# Tuning a nanobody against a BON domain-containing protein

The starting design is a nanobody that sits against a BON domain-containing protein from a Spirochaetaceae bacterium, touching it with all three binding loops (CDRs).

Target sequence: MARTDYEKMSEQVQKRINEEPGIADPSRISVRTEKAGGLLNRRRVIILEGSISNEAEGERAAEVAQAVLGGSDAVEIENRLVVPLI

Starting nanobody: QVQLQESGGGLVQPGGSLRLSCAASGSIANADDVGWYRQAPGKQREPVAISDSDGNTDYAEPVKGRFTISRDNAQNKVYLQMNSLKPEDTAVYYCWLDDFDGLYDSWGQGTQVTVSS

The two are predicted to dock like this:
């Protein structure tokens, strides 16, 4: 498949999460990016939001996101995934 | 990936002016942030002037009031007007752009600015 100028970072992370066998229902996980910091010290933050079945799924989603980013230190991952209370 | 090429550097006397230009190989209209960094010998690369997609700007404290960033989205260029230059402004100046939702940011190869008598 020919690559465009850029693939969006959140779309790549979402795609990998959707493919991850360790995550029971990836449709409940949303991936987006935010800028953090001021204009002179901006950094990228990948935000993982939504519901997971257990804490291990949250750690797995974060691992998947980090693997997409490779060795880049310029991007942080903020894990906001929750296991719903019952 | 957008490629960036700087121009306009050179040797200038203290108090002088230079205008740096950065030509982008693709559209910068969708870039979140664009700007200029600099790196002096033996120092870390530091931000100088950044402009976001809404037109907000910020400047490093040592250059406030002397430098002005502008962007021309139609021609895919970013500019840095540098007035009242000082020896401490001597550095390699890099054009930079960032896409919030992009995989990578882009850097130019740099242009040397030397401020000396």
């Amino acid at each position: 498949m020919a690559r465009t100028d850029y693939e969006k970072m959140s779309e790549q992370v979402q795609k990998r999460i959707n493919e991850e066998p360790g995550i029971a229902d990836p449709s409940r996980i949303s991936v987006r990016t935010e800028k953090a910091g001021g204009l002179l010290n901006r950094r990228r933050v990948i935000i993982l939001e939504g519901s997971i079945s257990n804490e291990a799924e949250g750690e797995r989603a974060a691992e998947v996101a980090q693997a997409v980013l490779g060795g880049s230190d310029a991007v942080e991952i903020e894990n906001r995934l929750v296991v719903p209370l019952i | 990936q957008v490629q960036l090429q700087e121009s306009g550097g050179g040797l200038v006397q203290p108090g002088g002016s230079l205008r740096l230009s950065c030509a982008a190989s693709g559209s910068i209209a969708n870039a979140d942030d664009v700007g200029w960094y600099r790196q002096a010998p033996g120092k870390q690369r530091e931000p100088v002037a950044i402009s976001d997609s809404d037109g907000n700007t910020d400047y490093a404290e040592p250059v406030k009031g002397r430098f002005t960033i502008s962007r021309d989205n139609a021609q895919n260029k970013v500019y840095l007007q540098m007035n009242s230059l000082k020896p401490e402004d001597t550095a390699v100046y890099y054009c930079w752009l960032d896409d919030f939702d992009g995989l990578y940011d882009s850097w130019g190869q740099g242009t040397q600015v030397t401020v000396s008598s």

Residues are numbered sequentially along each chain, not by an antibody scheme. In CDR1, D32 rests on target K35, while D33 forms salt bridges with target K35 and R42. Framework P47 and CDR2 residues I50, D52 and D58 gather around the target's loop leucines, L39 and L40. In CDR3, D98 pairs with target R44, F100 lies against target K35 and R42, D101 hydrogen-bonds to target M9, S10 and T33, and L103 meets target R3.

Every structure and binding effect described here is computed rather than measured. Each mutant is made from, and compared with, the best design so far, called the incumbent.

## Mutant 1

Problem: What does D32→H + D33→E + D58→I + D101→L do?

Solution: The mutant ranks far worse. It has no reliable placement on the target, so its new contacts are unknown. Leucine cannot make the side-chain hydrogen bonds of D101, which is one plausible cost among several simultaneous changes.

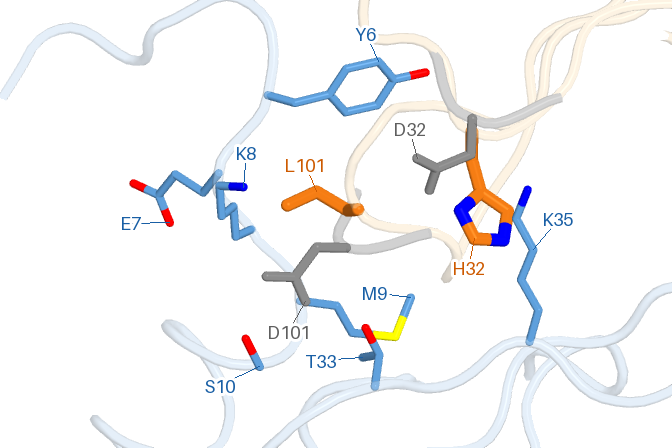
D101→L and D32→H overlaid on the incumbent's pose near target M9, S10, T33 and K35, with old side chains gray, new ones orange and target residues blue. Only one of the repeated predictions is pictured each time, with dashes for its possible hydrogen bonds; the discussion ignores those that don't recur across predictions.

## Mutant 2

Problem: How does N56→Y + Y59→I + G102→F + S106→N fare?

Solution: The combination is predicted to be neutral. Where glycine made only glancing contact, F102 lies against target Y6, E7 and K8 and forms a backbone hydrogen bond to target R44. The other substituted positions stay at or beyond the interface's edge. Added contact does not guarantee a gain.

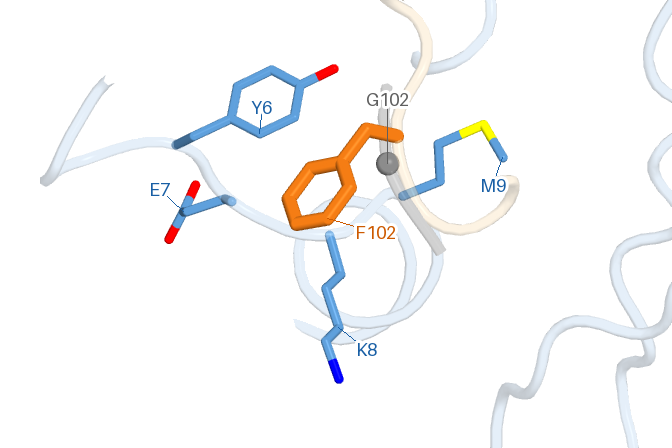
G102→F beside target Y6, E7, K8 and M9.

## Mutant 3

Problem: What follows from D33→Q + F100→Y + Y104→V + D105→E?

Solution: Predicted affinity decreases, and the model cannot settle on a binding mode. Glutamine lacks the charge with which D33 pairs with target K35 and R42. That may matter, though the other substitutions could contribute.

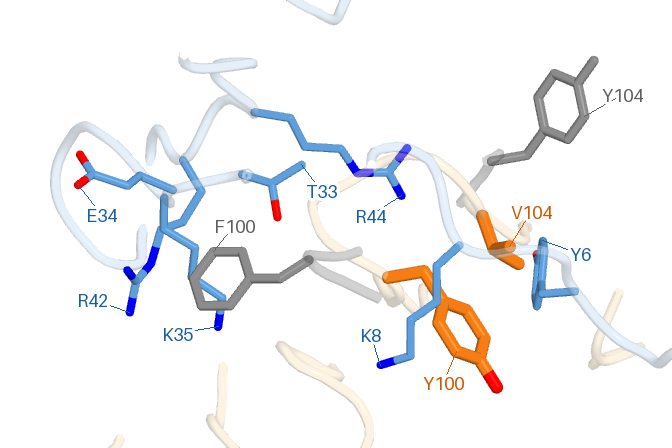
F100→Y and Y104→V overlaid on the incumbent's pose near target Y6, K35, R42 and R44.

## Mutant 4

Problem: What is the effect of G102→E?

Solution: The ranking stays about the same. E102 makes a backbone hydrogen bond to target R44, which glycine only brushed, but its acidic side chain finds no steady charged partner.

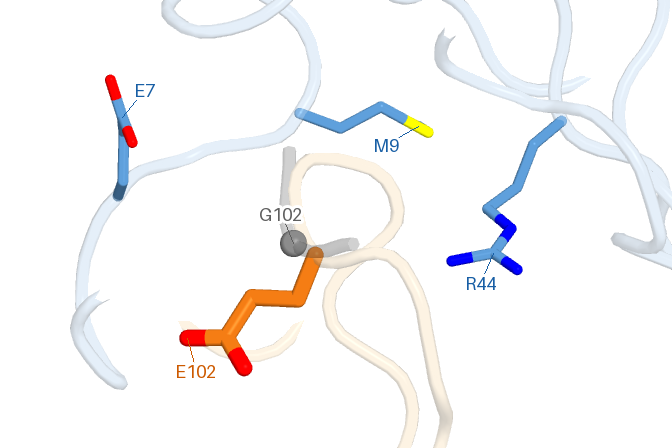
G102→E with target E7, M9 and R44.

## Mutant 5

Problem: Where does D33→S + D58→L + F100→W + G102→F rank?

Solution: It underperforms badly in silico and yields no trustworthy complex. Because F102 is tolerated in mutant 2, suspicion falls more on the lost acids at binder positions 33 and 58, or the larger ring at 100.

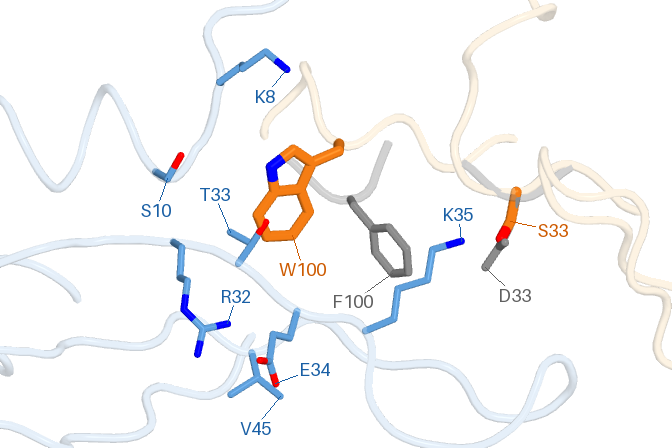
F100→W and D33→S overlaid on the incumbent's pose near target T33, E34 and K35.

## Mutant 6

Problem: How does the design respond to Y104→V?

Solution: Predicted affinity is essentially unchanged. The tyrosine only grazes target R44, and the valine rests on target Y6 instead. This CDR3 position does not seem to need its ring in this setting.

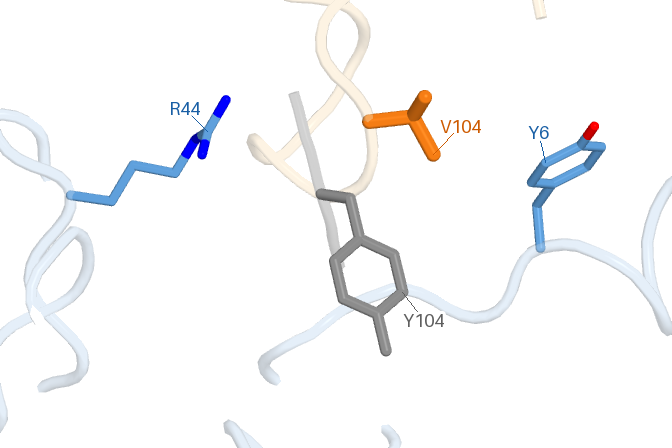
Y104→V with target Y6 and R44.

## Mutant 7

Problem: What happens with D33→N + L103→W?

Solution: The pair is predicted to be deleterious, and its placement is uncertain. Asparagine keeps the shape of D33 without the charge needed for salt bridges, while tryptophan adds bulk where L103 met target R3. Either could be responsible.

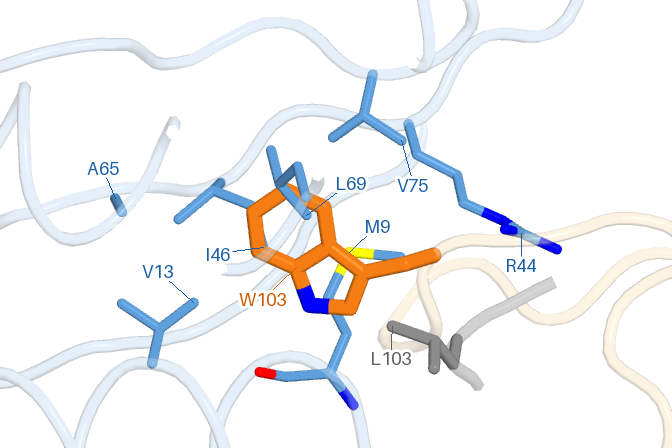
L103→W overlaid on the incumbent's pose near target M9, V13, I46 and L69.

## Mutant 8

Problem: What does D98→W do?

Solution: The mutant outperforms the starting design in silico and becomes the incumbent. Position 98 in CDR3 trades its salt bridge with target R44 for packing across target K35, R42, R43 and R44. Lysine and arginine have long hydrocarbon stems, and their charged ends can favor an aromatic face, so a broad indole plausibly suits this patch. Elsewhere, D33 gains packing against target R42, and both F100 and D101 against target T33.

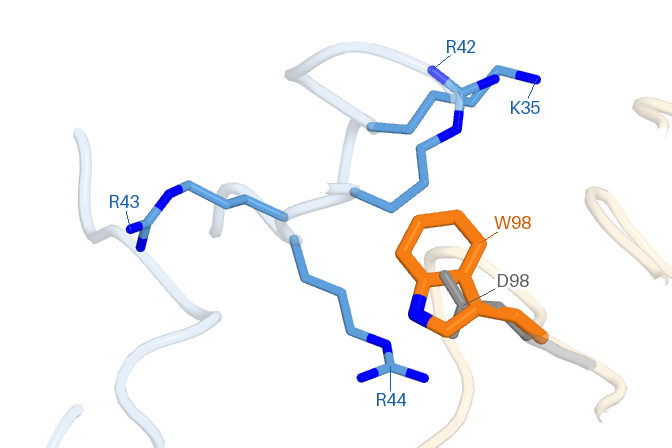
D98→W among target K35, R42, R43 and R44.

## Mutant 9

Problem: How does D99→E + G102→E fare?

Solution: Predicted affinity increases, and both substitutions join W98 in the incumbent. Each position keeps its backbone hydrogen bond to target R44, while E99 adds a salt bridge to target R3 and E102 one to target K8. Binder L103 also gains contact with target L69.

Glutamate's reach probably helps it find these charges. G102→E alone is neutral in mutant 4, so the gain could come from E99, from the pair, or from E102 behaving differently alongside W98.

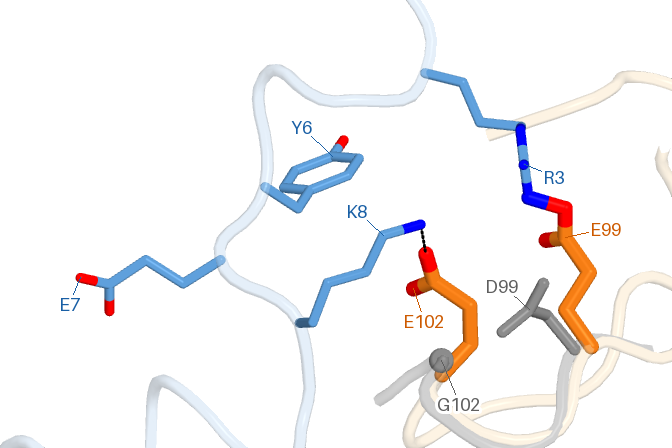
G102→E and D99→E with target R3, Y6, E7 and K8.

## Mutant 10

Problem: What is the effect of D52→W?

Solution: This mutant is expected to be a much weaker binder. D52 in CDR2 sits against target L39, and with tryptophan there no dependable complex emerges. A hydrophobic neighbor might seem to invite a ring, but there may be too little room, or the acid itself may matter.

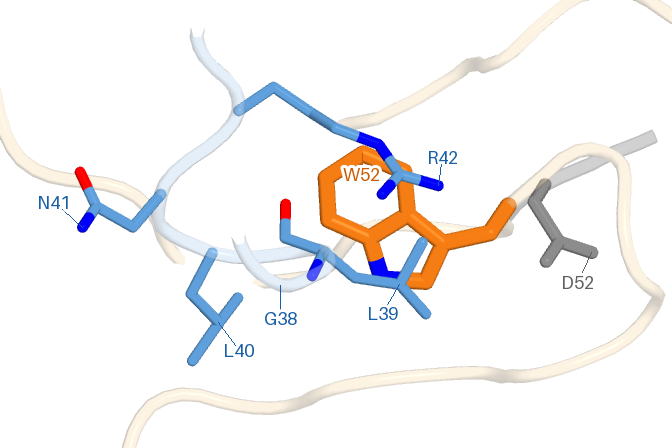
D52→W overlaid on the incumbent's pose near target L39, L40 and R42.

## Mutant 11

Problem: What follows from D105→Y?

Solution: Predicted affinity decreases sharply. In the incumbent, D105 forms a salt bridge with target R44, whereas tyrosine merely skims target A74. Packing also drops away between D33 and target R42, W98 and target K35, and D101 and target T33. D105 appears to have inherited the charge pairing of D98, and may steady the wider interface.

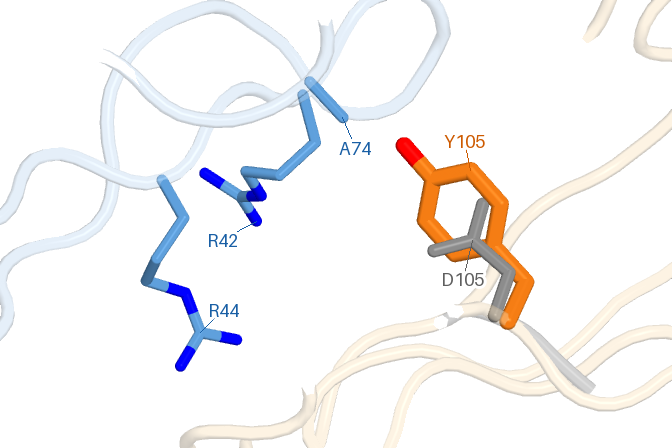
D105→Y with target R42, R44 and A74.

## Mutant 12

Problem: Where does D33→N + T57→A + D58→S + D101→N rank?

Solution: It ranks far worse. N33 offers target R42 a hydrogen bond in place of a salt bridge. N101 keeps its bonds to target T33 and the M9 backbone but loses target S10. Binder positions 57 and 58 keep their contacts, while W98 loses target R43 and L103 loses target L69. The missing charges at 33 and 101 are the likeliest causes, and a new salt bridge from D32 to target K35 does not compensate.

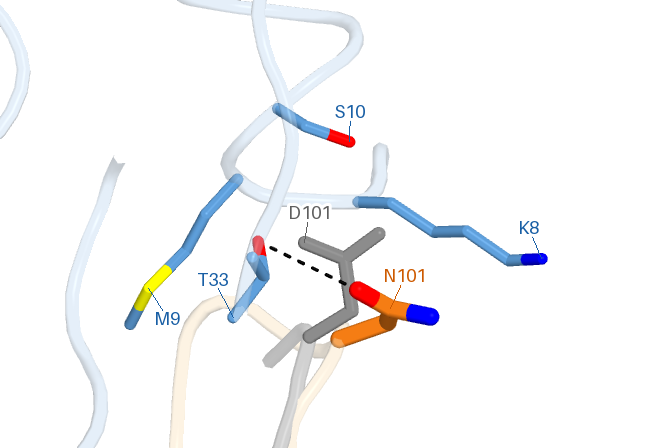
D101→N with target K8, M9, S10 and T33.

## Mutant 13

Problem: What happens with T57→I + E99→N + F100→L + D105→L?

Solution: The set is predicted to be strongly deleterious, with no credible docking arrangement. It removes the acids that pair with target R3 and R44, along with the ring lying on the target's T33–K35 strand. Mutant 11 makes the loss of D105 a reasonable suspect.

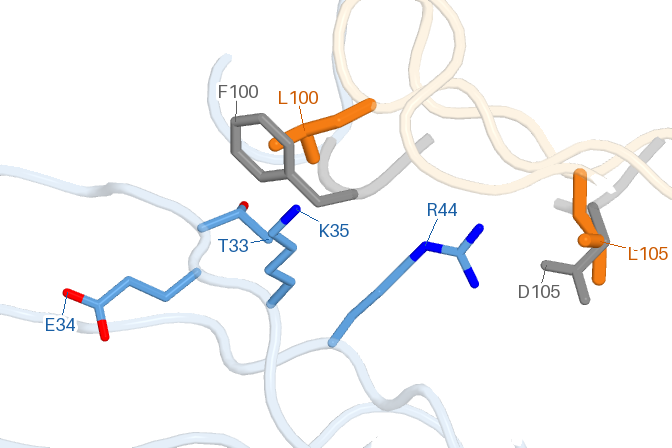
F100→L and D105→L overlaid on the incumbent's pose near target T33, E34, K35 and R44.

## Mutant 14

Problem: How does the design respond to Y59→F + D101→Y + Y104→W + D105→N?

Solution: A much weaker binder is expected. Y101 still touches target K8 but loses the aspartate's hydrogen bonds to target M9, S10 and T33. N105 reduces the salt bridge with target R44 to a hydrogen bond. F59 and W104 remain peripheral, so the lost acids probably matter most.

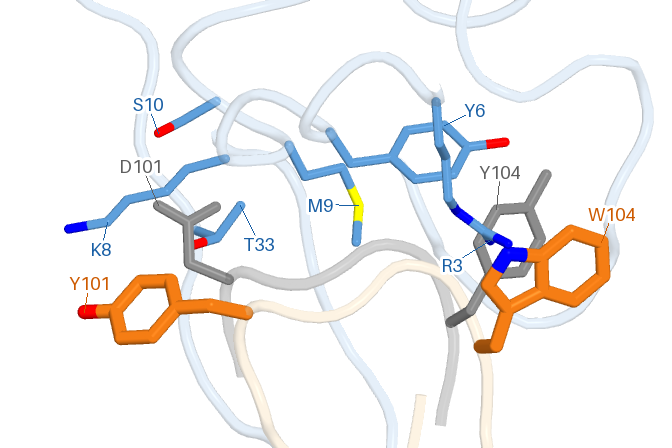
D101→Y and Y104→W with target Y6, K8, M9, S10 and T33.

## Mutant 15

Problem: What does D58→F + W98→Y do?

Solution: The mutant underperforms in silico. Y98 lies against target R42 and R44 and hydrogen-bonds to the target backbone at R43 and R44, but loses tryptophan's packing with K35 and R43. F58 meets the same target leucines as the aspartate did, while I50 loses target L40 and D52 gains a salt bridge to target R42. The smaller ring at 98 may be the cost, though F58 cannot be cleared.

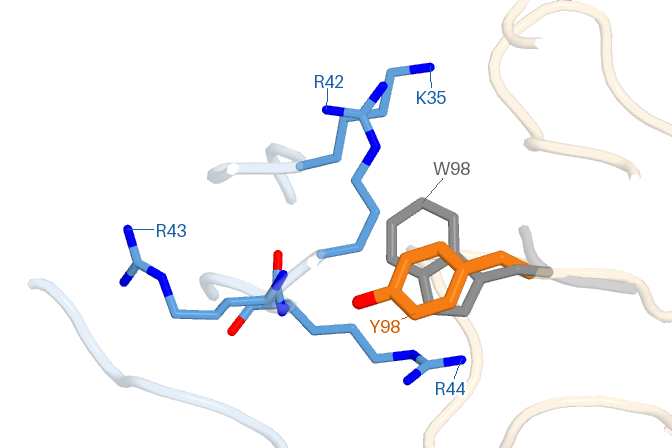
W98→Y among target K35, R42, R43 and R44.

## Mutant 16

Problem: How does F100→M + D101→T fare?

Solution: It ranks worse. M100 covers the same target strand as phenylalanine but loses the backbone hydrogen bond to target R44. T101 retains target K8 and the backbone pairing with M9, yet loses target S10 and T33. As in mutants 12 and 14, the thinner polar network is a plausible cause.

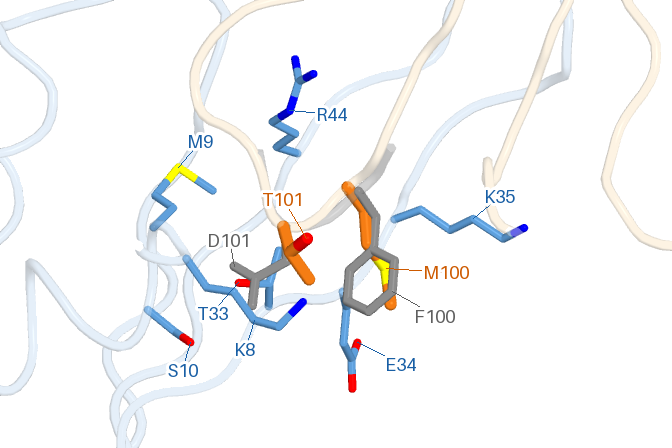
F100→M and D101→T with target M9, S10, T33, K35 and R44.

## Mutant 17

Problem: What follows from D33→M + Y59→M + Y104→K + D105→R?

Solution: Predicted affinity decreases greatly, and the binder's position is unresolved. The acids facing target R42 and R44 disappear and positive charges arrive in CDR3, so repulsion from this basic patch is a reasonable inference.

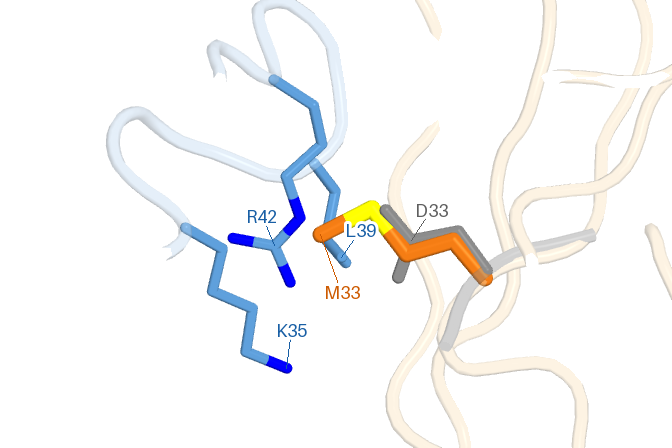
D33→M overlaid on the incumbent's pose near target K35, L39 and R42.

## Mutant 18

Problem: What happens with I50→V + Y59→F + F100→Y + L103→Y?

Solution: The combination is predicted to be beneficial and becomes the incumbent. Where L103 touched target M9 and L69, Y103 meets the target's helical residues M9, Q12 and V68. A ring with a polar tip may suit that mixed surface.

Y100 stays on target T33 and K35 but gives up target E34 and the backbone bond to R44. V50 keeps both target leucines, and F59 remains marginal. Y103 is an appealing explanation, but no mutant isolates it.

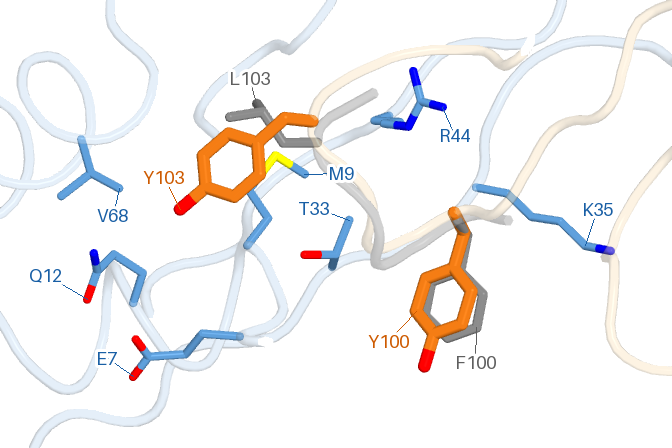
L103→Y and F100→Y with target M9, Q12, T33, K35 and V68.

## Mutant 19

Problem: Where does D33→L + V50→I + Y103→H + Y104→N rank?

Solution: It ranks far worse and cannot be placed reliably. Leucine cannot form the salt bridge between D33 and target R42. The mutant also replaces Y103, which covers target M9, Q12 and V68, and Y104, which now rests on target S72. These possible costs cannot be separated.

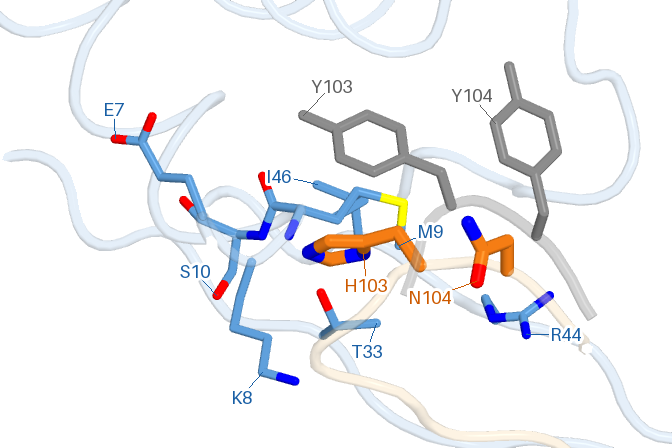
Y103→H and Y104→N overlaid on the incumbent's pose near target K8, M9, R44 and I46.

## What the target wants

The best design overall is mutant 18, which ranks far better than the start and has a confidently predicted interface. It carries I50→V + Y59→F + D98→W + D99→E + F100→Y + G102→E + L103→Y.

Final nanobody: QVQLQESGGGLVQPGGSLRLSCAASGSIANADDVGWYRQAPGKQREPVAVSDSDGNTDFAEPVKGRFTISRDNAQNKVYLQMNSLKPEDTAVYYCWLWEYDEYYDSWGQGTQVTVSS

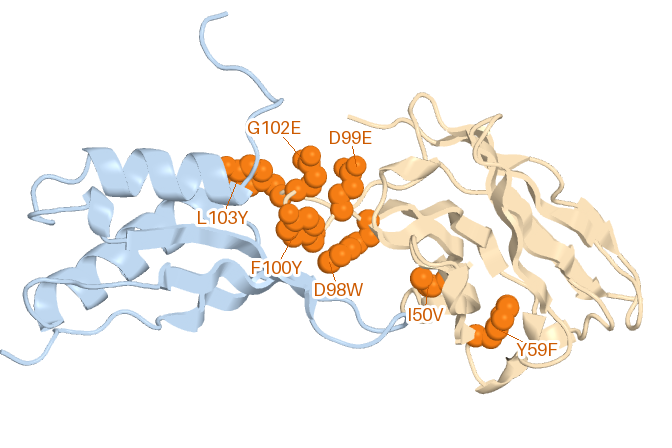
The final complex, with the target pale blue, the binder pale orange and side chains that differ from the start as orange spheres.

The predictions favor a CDR3 that combines aromatic surfaces with well-placed acids. Tryptophan at 98, spread across target K35 and R42–R44, is the only substitution predicted to help on its own. Tyrosines at 100, on the target strand, and 103, on the helical patch, are supported as part of a group, as are the glutamates at 99 and 102. In the final model E102 keeps its salt bridge to target K8, while E99 retains only its backbone bond to target R44.

The predictions also favor keeping aspartate at binder position 33 for target R42, at 105 for target R44, and at 101 for hydrogen bonds around target M9, S10 and T33. Every mutant altering one of these ranks lower, although only 105 is changed alone. Against target L39 and L40, the favored design keeps compact side chains: P47, V50, D52 and D58.

The changes to avoid, by these predictions, are neutralizing the aspartates at 33, 101 and 105, bringing positive charge toward the target's basic patch, and placing a side chain as bulky as tryptophan at 52.